Reshaping a minibinder against an antibiotic biosynthesis monooxygenase

The target, an antibiotic biosynthesis monooxygenase from a Gammaproteobacteria bacterium: MPIDADEEYSNAAVPKPHFAVVLVPARSRSRFSASCVEIFDSALSAMNHADPSNRKFAARVSGPSKSSEGQSIFYLLEWLDESP

The starting binder, 93 residues long: QPPIVLSREEVKIRVREILKQMEEFLKENKGKSSYKRKLRNFLTMLKNPDEISEKFYEKQQREGLTFSSKEQITIDIVRFMRKFAREEIRKQQ

Co-folded model of the target and the binder:
Amino acid sequence: MPIDADEEYSNAAVPKPHFAVVLVPARSRSRFSASCVEIFDSALSAMNHADPSNRKFAARVSGPSKSSEGQSIFYLLEWLDESP
Amino acid sequence: QPPIVLSREEVKIRVREILKQMEEFLKENKGKSSYKRKLRNFLTMLKNPDEISEKFYEKQQREGLTFSSKEQITIDIVRFMRKFAREEIRKQQ
């Protein structure tokens, strides 16, 4: 079973967990447009930047990934404190 | 990977590190939004780090808590601190 750079085994293609703040406008889903996600280098930094009253929640997310339509997205892994 | 259980001293160290980082965060972003004002108010309720540390350690022991990573320890301590601060604020009302 050969592996080559074009077979999705490239070192850049694997989605990774990140700490983030996610803007959740109205209804929460388990996937989010990358435009709604701000990545932070630590859980503490993400939690410090959360602002639930403005619908911004700290999370662990997985991504970036591509949807079937080619949109850059992140998947929710967990909410770090308050959830929408 | 073995689960992590913190000693009493390790809890004290981590609580103080987290409080220091939160204070530094507030200094870098003074006056930017109302949620920062809320965090500042929570931090005034966290002025006794030894009490916070002891209560978190007691919770770990009582509930048999273990942690999978350093990041999870930070998340759980910060969640505990926020809950502690909200309860302290409620007592003043």
């Amino acid at each position: 079973m050969p592996i080559d750079a074009d077979e999705e085994y490239s070192n850049a293609a694997v989605p990774k967990p990140h700490f983030a703040v996610v803007l959740v406008p109205a209804r929460s889903r388990s996937r989010f447009s990358a435009s709604c996600v701000e990545i932070f280098d630590s859980a503490l930094s993400a939690m410090n930047h959360a602002d639930p009253s403005n619908r911004k929640f700290a999370a662990r997310v997985s991504g970036p990934s591509k949807s079937s339509e080619g949109q850059s997205i992140f998947y929710l892994l967990e909410w770090l404190d308050e959830s929408p | 990977q073995p689960p992590i259980v913190l000693s009493r001293e390790e809890v004290k160290i981590r609580v103080r590190e987290i409080l220091k980082q939160m204070e530094e965060f507030l200094k870098e972003n003074k006056g930017k939004s109302s949620y920062k004002r809320k965090l500042r108010n929570f931090l005034t309720m966290l002025k006794n780090p030894d009490e916070i540390s002891e209560k978190f350690y007691e919770k770990q022991q009582r509930e048999g808590l273990t942690f999978s990573s350093k990041e999870q320890i930070t998340i759980d301590i910060v969640r505990f601190m926020r809950k502690f601060a909200r309860e302290e604020i409620r007592k003043q009302q």

The site centres on a target helix bearing Ala43, Leu44, Met47, Asn48 and His49. Around it lie Phe19, on a strand, and loop residues including Ala50, Asp51, Leu80, Asp81 and Glu82. Three binder helices face this surface. All structures and binding outcomes here are computed, not measured. Each candidate makes replacements in the current lead, initially the starting binder.

Candidate 1. The binder's Glu71, in helix 3, rests against the target's Phe19. Is the interaction likely to be reinforced by E71Q? Prediction: no, likely undermined. Gln71 still meets Phe19, and contacts appear elsewhere, including a salt bridge from binder Lys38 to target Asp51. Glutamine keeps the shape but drops the charge, so the charge may matter, perhaps because the target's Arg60 is nearby.

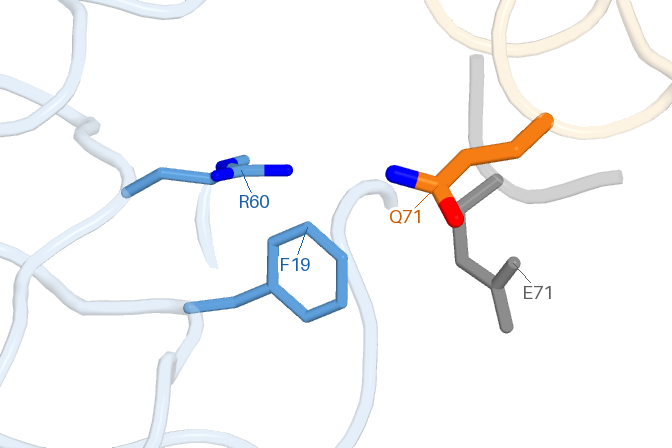
E71Q beside target Phe19 and Arg60, with the old side chain gray, the new one orange and target residues blue. Each close-up shows one of several predicted models, with close polar atoms joined by dashes; a bond that most other predictions lack is treated as absent in the text.

Candidate 2. Does E71L, putting leucine where glutamate meets the target's Phe19, make a stronger partner than the current lead? Prediction: no, a far weaker one. No reliable binding pose emerges. An aromatic neighbour might seem to invite a hydrophobic residue, but this result again suggests a need for the acid.

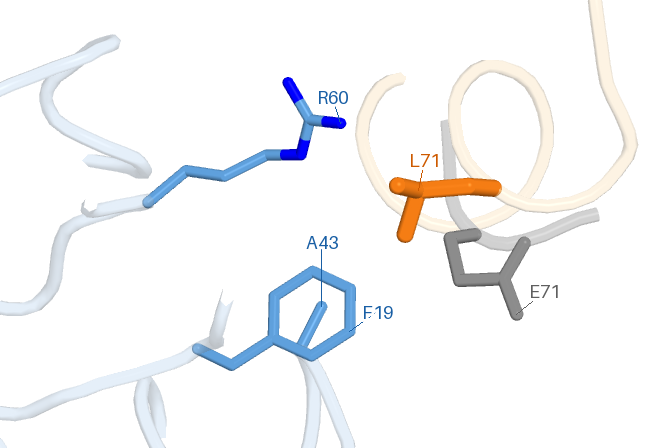
E71L with target Phe19, Ala43 and Arg60.

Candidate 3. Is binding diminished when E71I offers the target's Phe19 a branched isoleucine instead? Prediction: yes, diminished, and the pose is uncertain. The shared loss of negative charge is the simplest reading of all three results, and Glu71 stays.

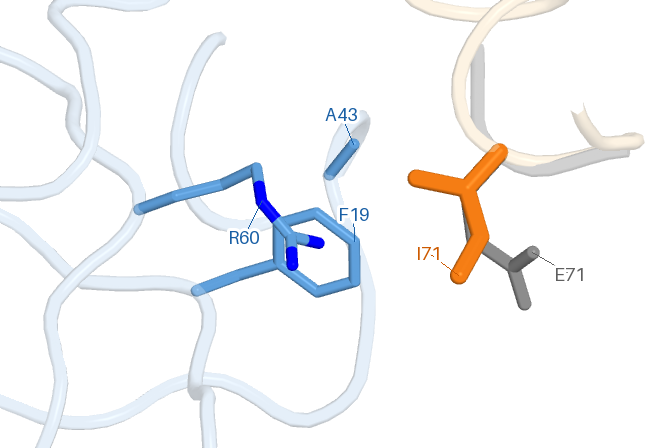
E71I, laid onto the earlier design's pose, with target Phe19, Ala43 and Arg60.

Candidate 4. The binder's Asn41, in helix 2, has no stable contact with the target. How does N41L compare with the current lead in affinity? Prediction: it outperforms the lead and takes its place. Leu41 also stays clear of the target, while binder Arg86 gains salt bridges to target Asp81 and Glu82. Leucine favors helices more than asparagine does, so it may help indirectly by steadying the binder.

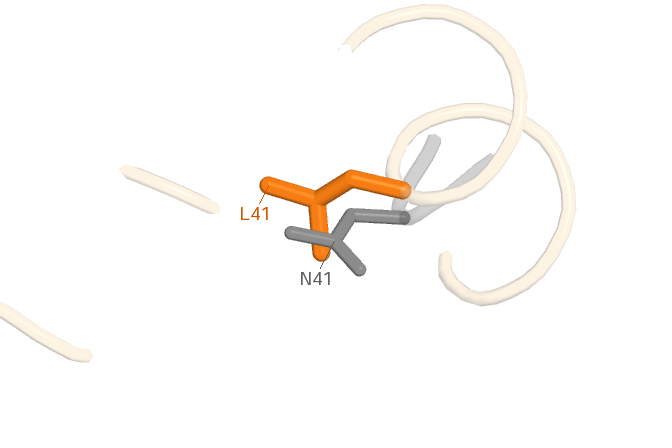
N41L, with no target residue close enough to draw.

Candidate 5. The binder's Tyr35, in helix 2, now lies against target His49 and Asp51. Is the interaction likely to be reinforced by Y35F? Prediction: no, likely undermined. The ring keeps both neighbours, but binder Ser34 loses its hydrogen bond to Asp51, and binder Arg86 lets go of target Glu82. The hydroxyl may suit this polar patch better than a bare ring.

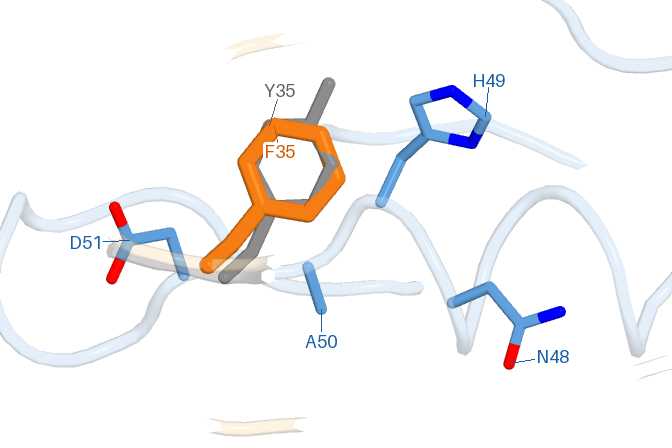
Y35F with target Asn48, His49, Ala50 and Asp51.

Candidate 6. The binder's Leu39 grazes target Asn48, and its Ile75 sits against Ala43 and Leu80. Its Arg79 hydrogen-bonds to the backbone of target Trp79 and Leu80, while its Arg82 bonds to the Met47 backbone and pairs with Asp81 and Glu82. Do L39A, I75F, R79I and R82K together make a stronger partner? Prediction: no, a weaker one. The pose shifts and Ala39 loses touch. Phe75 meets Met47 and Leu80, Ile79 leans on Asp81, and Lys82 keeps only the Asp81 bridge. Losing the arginines' bonds may hurt, but no single replacement can be blamed.

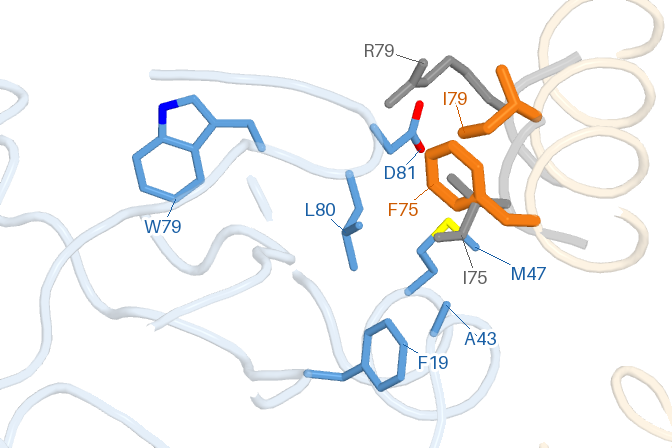
I75F and R79I with target Phe19, Ala43, Met47, Trp79, Leu80 and Asp81.

Candidate 7. The binder's Gln21, in helix 1, touches target Leu44, while its Tyr35, Leu39 and Arg79 make the contacts just described. Is binding diminished by Q21F, Y35L, L39M and R79Y together? Prediction: yes, greatly diminished. Phe21 reaches Leu44 and Asn48, but Leu35 and Met39 have no lasting contact, and Tyr79 trades the backbone bonds for contact with Asp81. Lost polar anchoring is a plausible cause, though the four effects cannot be separated.

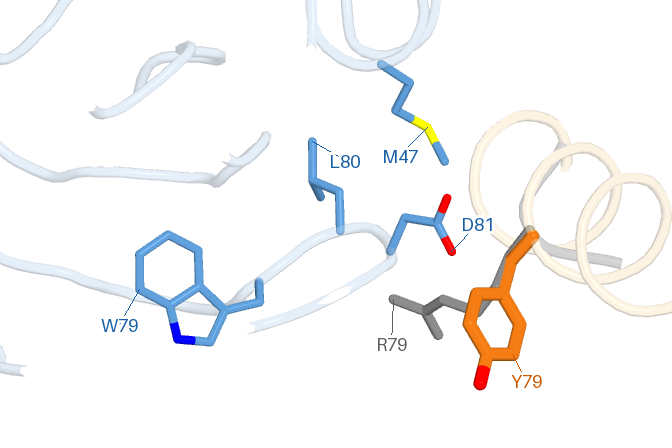
R79Y with target Met47, Trp79, Leu80 and Asp81.

Candidate 8. The binder's Arg82, in helix 3, links the target's Met47 backbone with Asp81 and Glu82. How does R82V compare in affinity? Prediction: it falls far short of the current lead, with no dependable pose. Valine is short and uncharged, so the acidic loop presumably loses a key partner.

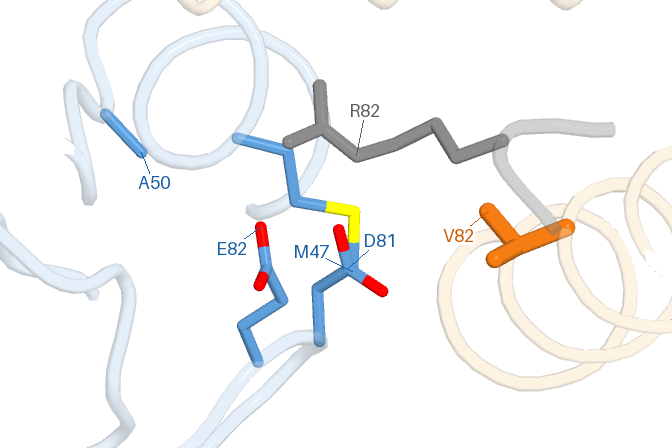
R82V with target Met47, Ala50, Asp81 and Glu82.

Candidate 9. The binder's Glu17, in helix 1, makes no persistent target contact. Is the interaction likely to be reinforced by E17A? Prediction: yes, likely reinforced, and this becomes the current lead. Ala17 makes none either, but binder Glu71 gains a salt bridge to target Arg60, and both Arg79 and Arg82 of the binder settle against Asp81. Alanine may stabilize the helix, or removing an acid may ease the approach to an acidic target.

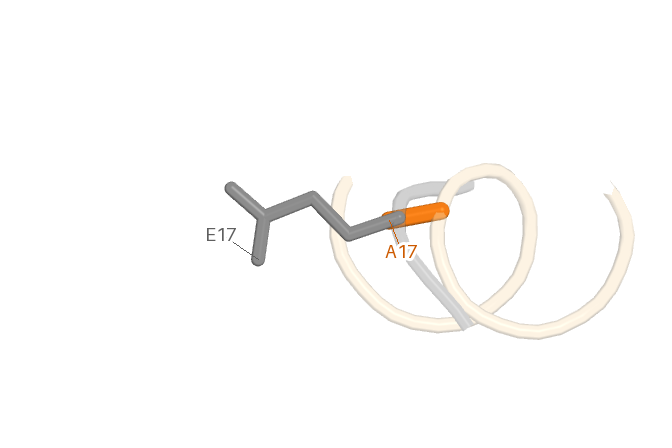
E17A, with no target residue near enough to show.

Candidate 10. The binder's Gln21 touches target Leu44, its Phe25 covers Asn48 and His49, its Leu39 meets Asn48, and its Arg86 pairs with Asp81 and Glu82. Do Q21E, F25Y, L39A and R86Q make a stronger partner? Prediction: yes, a stronger one, and all four carry forward. Glu21 and Tyr25 keep their neighbours, while Ala39 and Gln86 disengage. The pose shifts, and binder Ser34 and Tyr35 lose contacts. Binder Arg37 now bridges to target Asp51, and binder Lys38 bonds to the backbone of Asn48 and Ala50. This reseating of helix 2 may explain the gain, which belongs to the group.

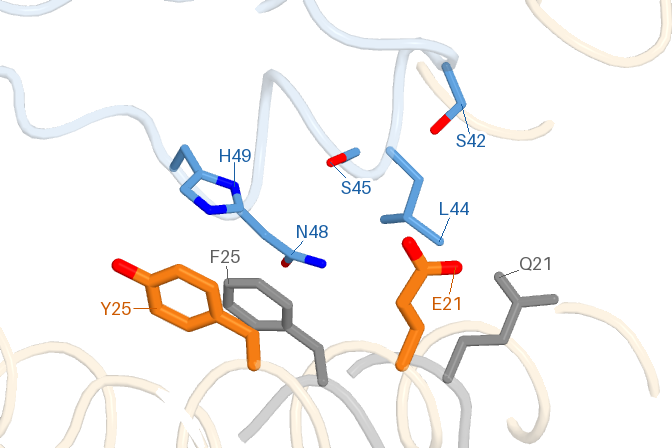
Q21E and F25Y with target Ser42, Leu44, Ser45, Asn48 and His49.

Candidate 11. The binder's Ser34, in helix 2, now only brushes target Asp51. Is binding diminished by S34V? Prediction: no, essentially undiminished, and the lead is unchanged. Valine sits more fully against Asp51, but a nonpolar touch probably offers a carboxylate little.

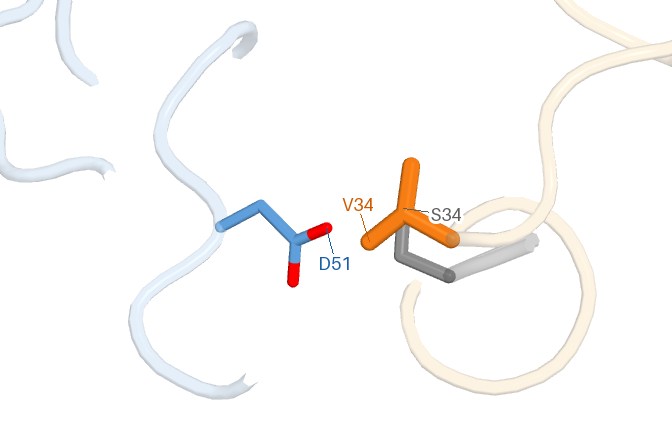
S34V with target Asp51.

Candidate 12. The binder's Arg79, in helix 3, now leans on target Asp81. How does R79T compare in affinity? Prediction: it closely matches the current lead, which stays. Threonine keeps the contact and adds a hydrogen bond to Asp81, suggesting that a small polar group can stand in for the charge.

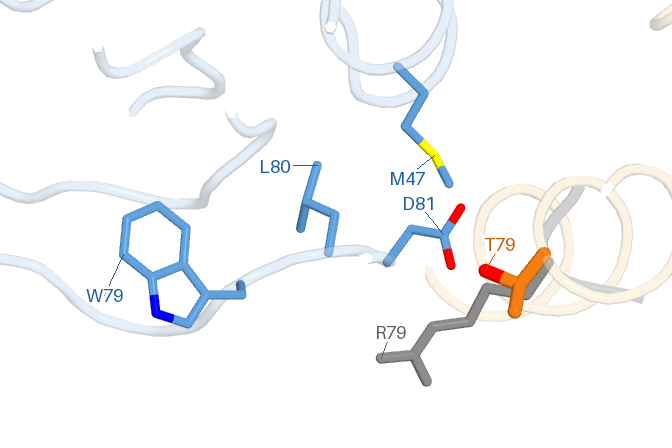
R79T with target Met47, Trp79, Leu80 and Asp81.

Candidate 13. The binder's Glu21 lies against target Leu44. Is the interaction likely to be reinforced by the charge reversal E21K? Prediction: no, likely left as is, so Glu21 remains. Lysine meets Leu44 too, probably because the contact uses the side chain's carbon stem more than its tip.

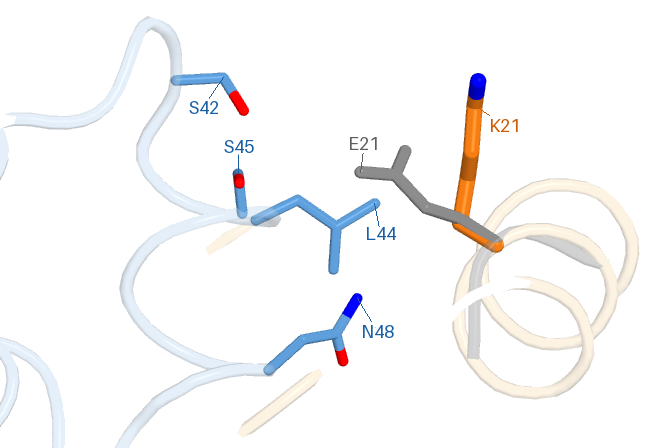
E21K with target Ser42, Leu44, Ser45 and Asn48.

Candidate 14. Does R79H, placing histidine where arginine leans on target Asp81, make a stronger partner? Prediction: no, a weaker one. His79 hydrogen-bonds to Asp81 and the Leu80 backbone, yet binder Arg82 no longer nestles against Asp81. A rigid ring may disturb that neighbour at a cost the new bonds cannot repay.

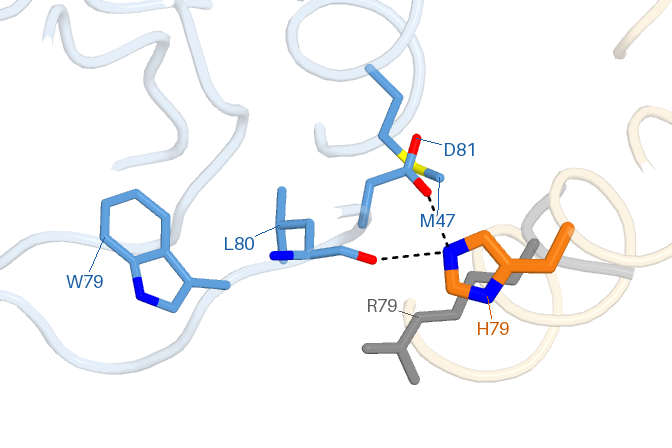
R79H with target Met47, Trp79, Leu80 and Asp81.

Candidate 15. Is binding diminished by R79Y alone, at the same spot beside target Asp81? Prediction: yes, sharply diminished. Tyrosine hardly reaches Asp81, and the salt bridges from binder Arg37 to Asp51 and from binder Arg82 to Glu82 vanish. Rings seem to fit poorly here, the larger one more so.

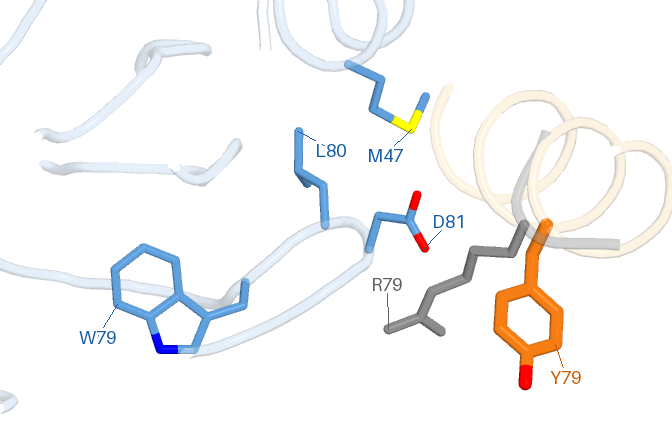
R79Y with target Met47, Trp79, Leu80 and Asp81.

Candidate 16. How does E21R, exchanging the glutamate on target Leu44 for arginine, compare in affinity? Prediction: it is on a par with the current lead, which is retained. Arg21 keeps Leu44 and adds a hydrogen bond to target Ser45, without evident benefit. Charge again appears unimportant here.

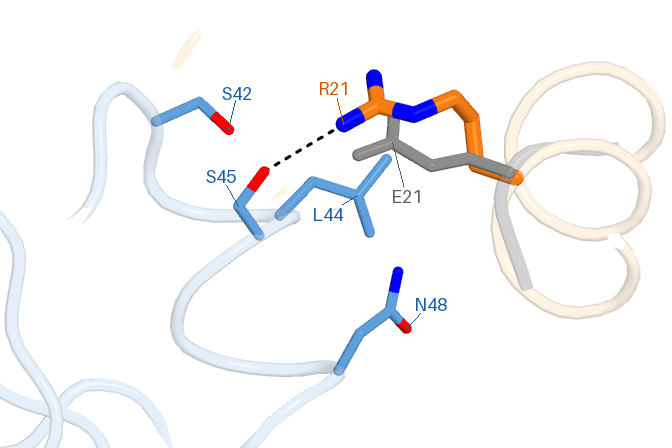
E21R with target Ser42, Leu44, Ser45 and Asn48.

Candidate 17. The binder's Ile18 touches target Leu44, its Arg37 pairs with Asp51, its Lys38 holds the Asn48 and Ala50 backbone, and its Arg82 pairs with Asp81 and Glu82. Is the interaction likely to be reinforced by I18F, R37V, K38L and R82Y? Prediction: no, likely severely undermined, with no trustworthy pose. Removing three basic anchors from an acidic site probably explains it, although their shares are unknown.

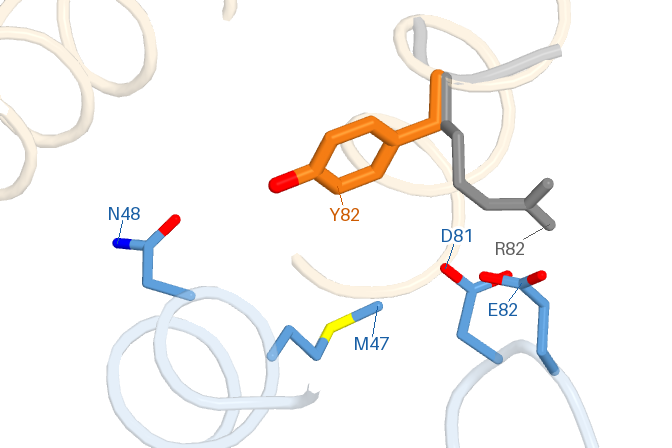
R82Y, laid onto the earlier design's pose, with target Met47, Asn48, Asp81 and Glu82.

Candidate 18. The binder's loop residue Ser33 bonds to target Asn54, its Lys38 holds the Asn48 and Ala50 backbone, its Val78 touches Met47, and its Arg79 meets Asp81. Do S33T, K38S, V78A and R79S make a stronger partner? Prediction: no, a weaker one. Thr33 bonds to Asp51, Ser38 keeps only Asn48, Ala78 still meets Met47, and Ser79 bonds to Asp81. Binder Arg37 trades Asp51 for Glu82, and binder Ile75 loses Met47. Collectively, the mostly shorter side chains may loosen the fit.

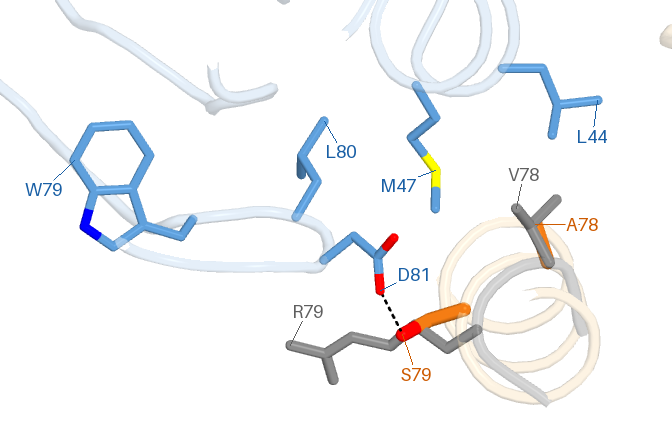
R79S and V78A with target Leu44, Met47, Trp79, Leu80 and Asp81.

Candidate 19. The binder's Lys38, in helix 2, hydrogen-bonds to the backbone of target Asn48 and Ala50. Is binding diminished by K38F? Prediction: yes, heavily diminished. Phe38 merely rests on Asn48, and binder Thr74 and Arg82 lose some packing. Carbonyls at a helix's end welcome a positive hydrogen-bond donor, which is probably what the ring fails to supply.

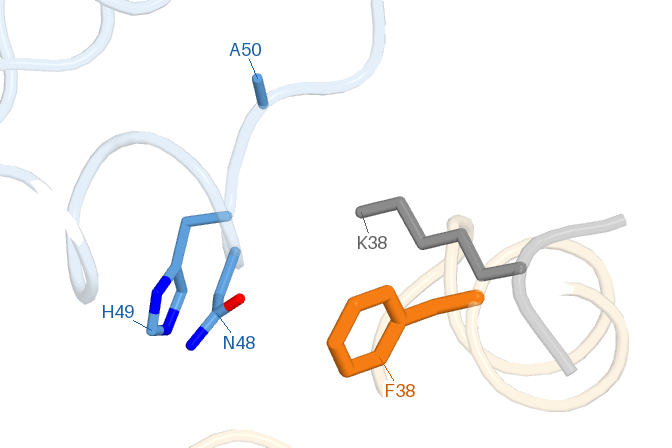
K38F with target Asn48, His49 and Ala50.

The best design overall is candidate 10, carrying E17A, Q21E, F25Y, L39A, N41L and R86Q. Its modelled interface is confident, and it is predicted to bind far better than the starting binder.

Its sequence: QPPIVLSREEVKIRVRAILKEMEEYLKENKGKSSYKRKARLFLTMLKNPDEISEKFYEKQQREGLTFSSKEQITIDIVRFMRKFAQEEIRKQQ

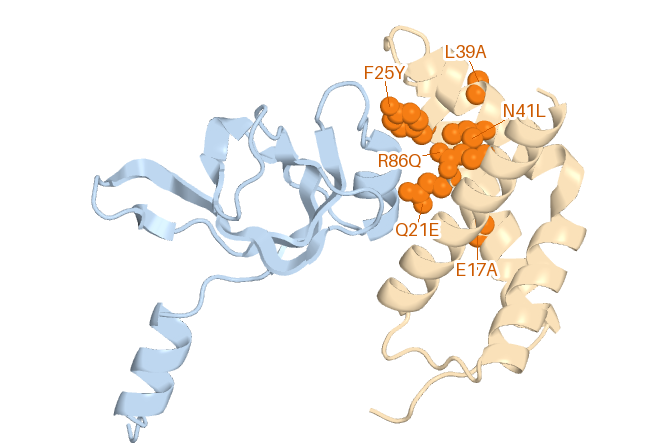
The final complex, with the target pale blue, the binder pale orange and side chains that differ from the start as orange spheres.

What does this target want? The predictions favor a nonpolar centre with charged anchors around it. In the centre, binder Ile18 and Thr74 meet target Leu44, while binder Ile75 and Val78 cover Met47, with Ile75 also reaching Ala43 and Leu80. Binder Tyr25 lies over Asn48 and His49. None of these positions is tested alone.

Around that centre, the predictions favor binder Arg82 facing target Asp81 and Glu82, Lys38 facing the Asn48 and Ala50 backbone, and Glu71 beside Phe19. Binder Arg37 adds a bridge to Asp51, and Ser33 a hydrogen bond to Asn54. Position 21 accepts long side chains of either charge, position 34 serine or valine, and position 79 arginine or threonine. Away from the contact surface, the helix-friendly Ala17 and Leu41 are favored. The changes to avoid are neutralizing position 71, putting rings at 79, and giving up the basic anchors at 38 and 82 for hydrophobic residues.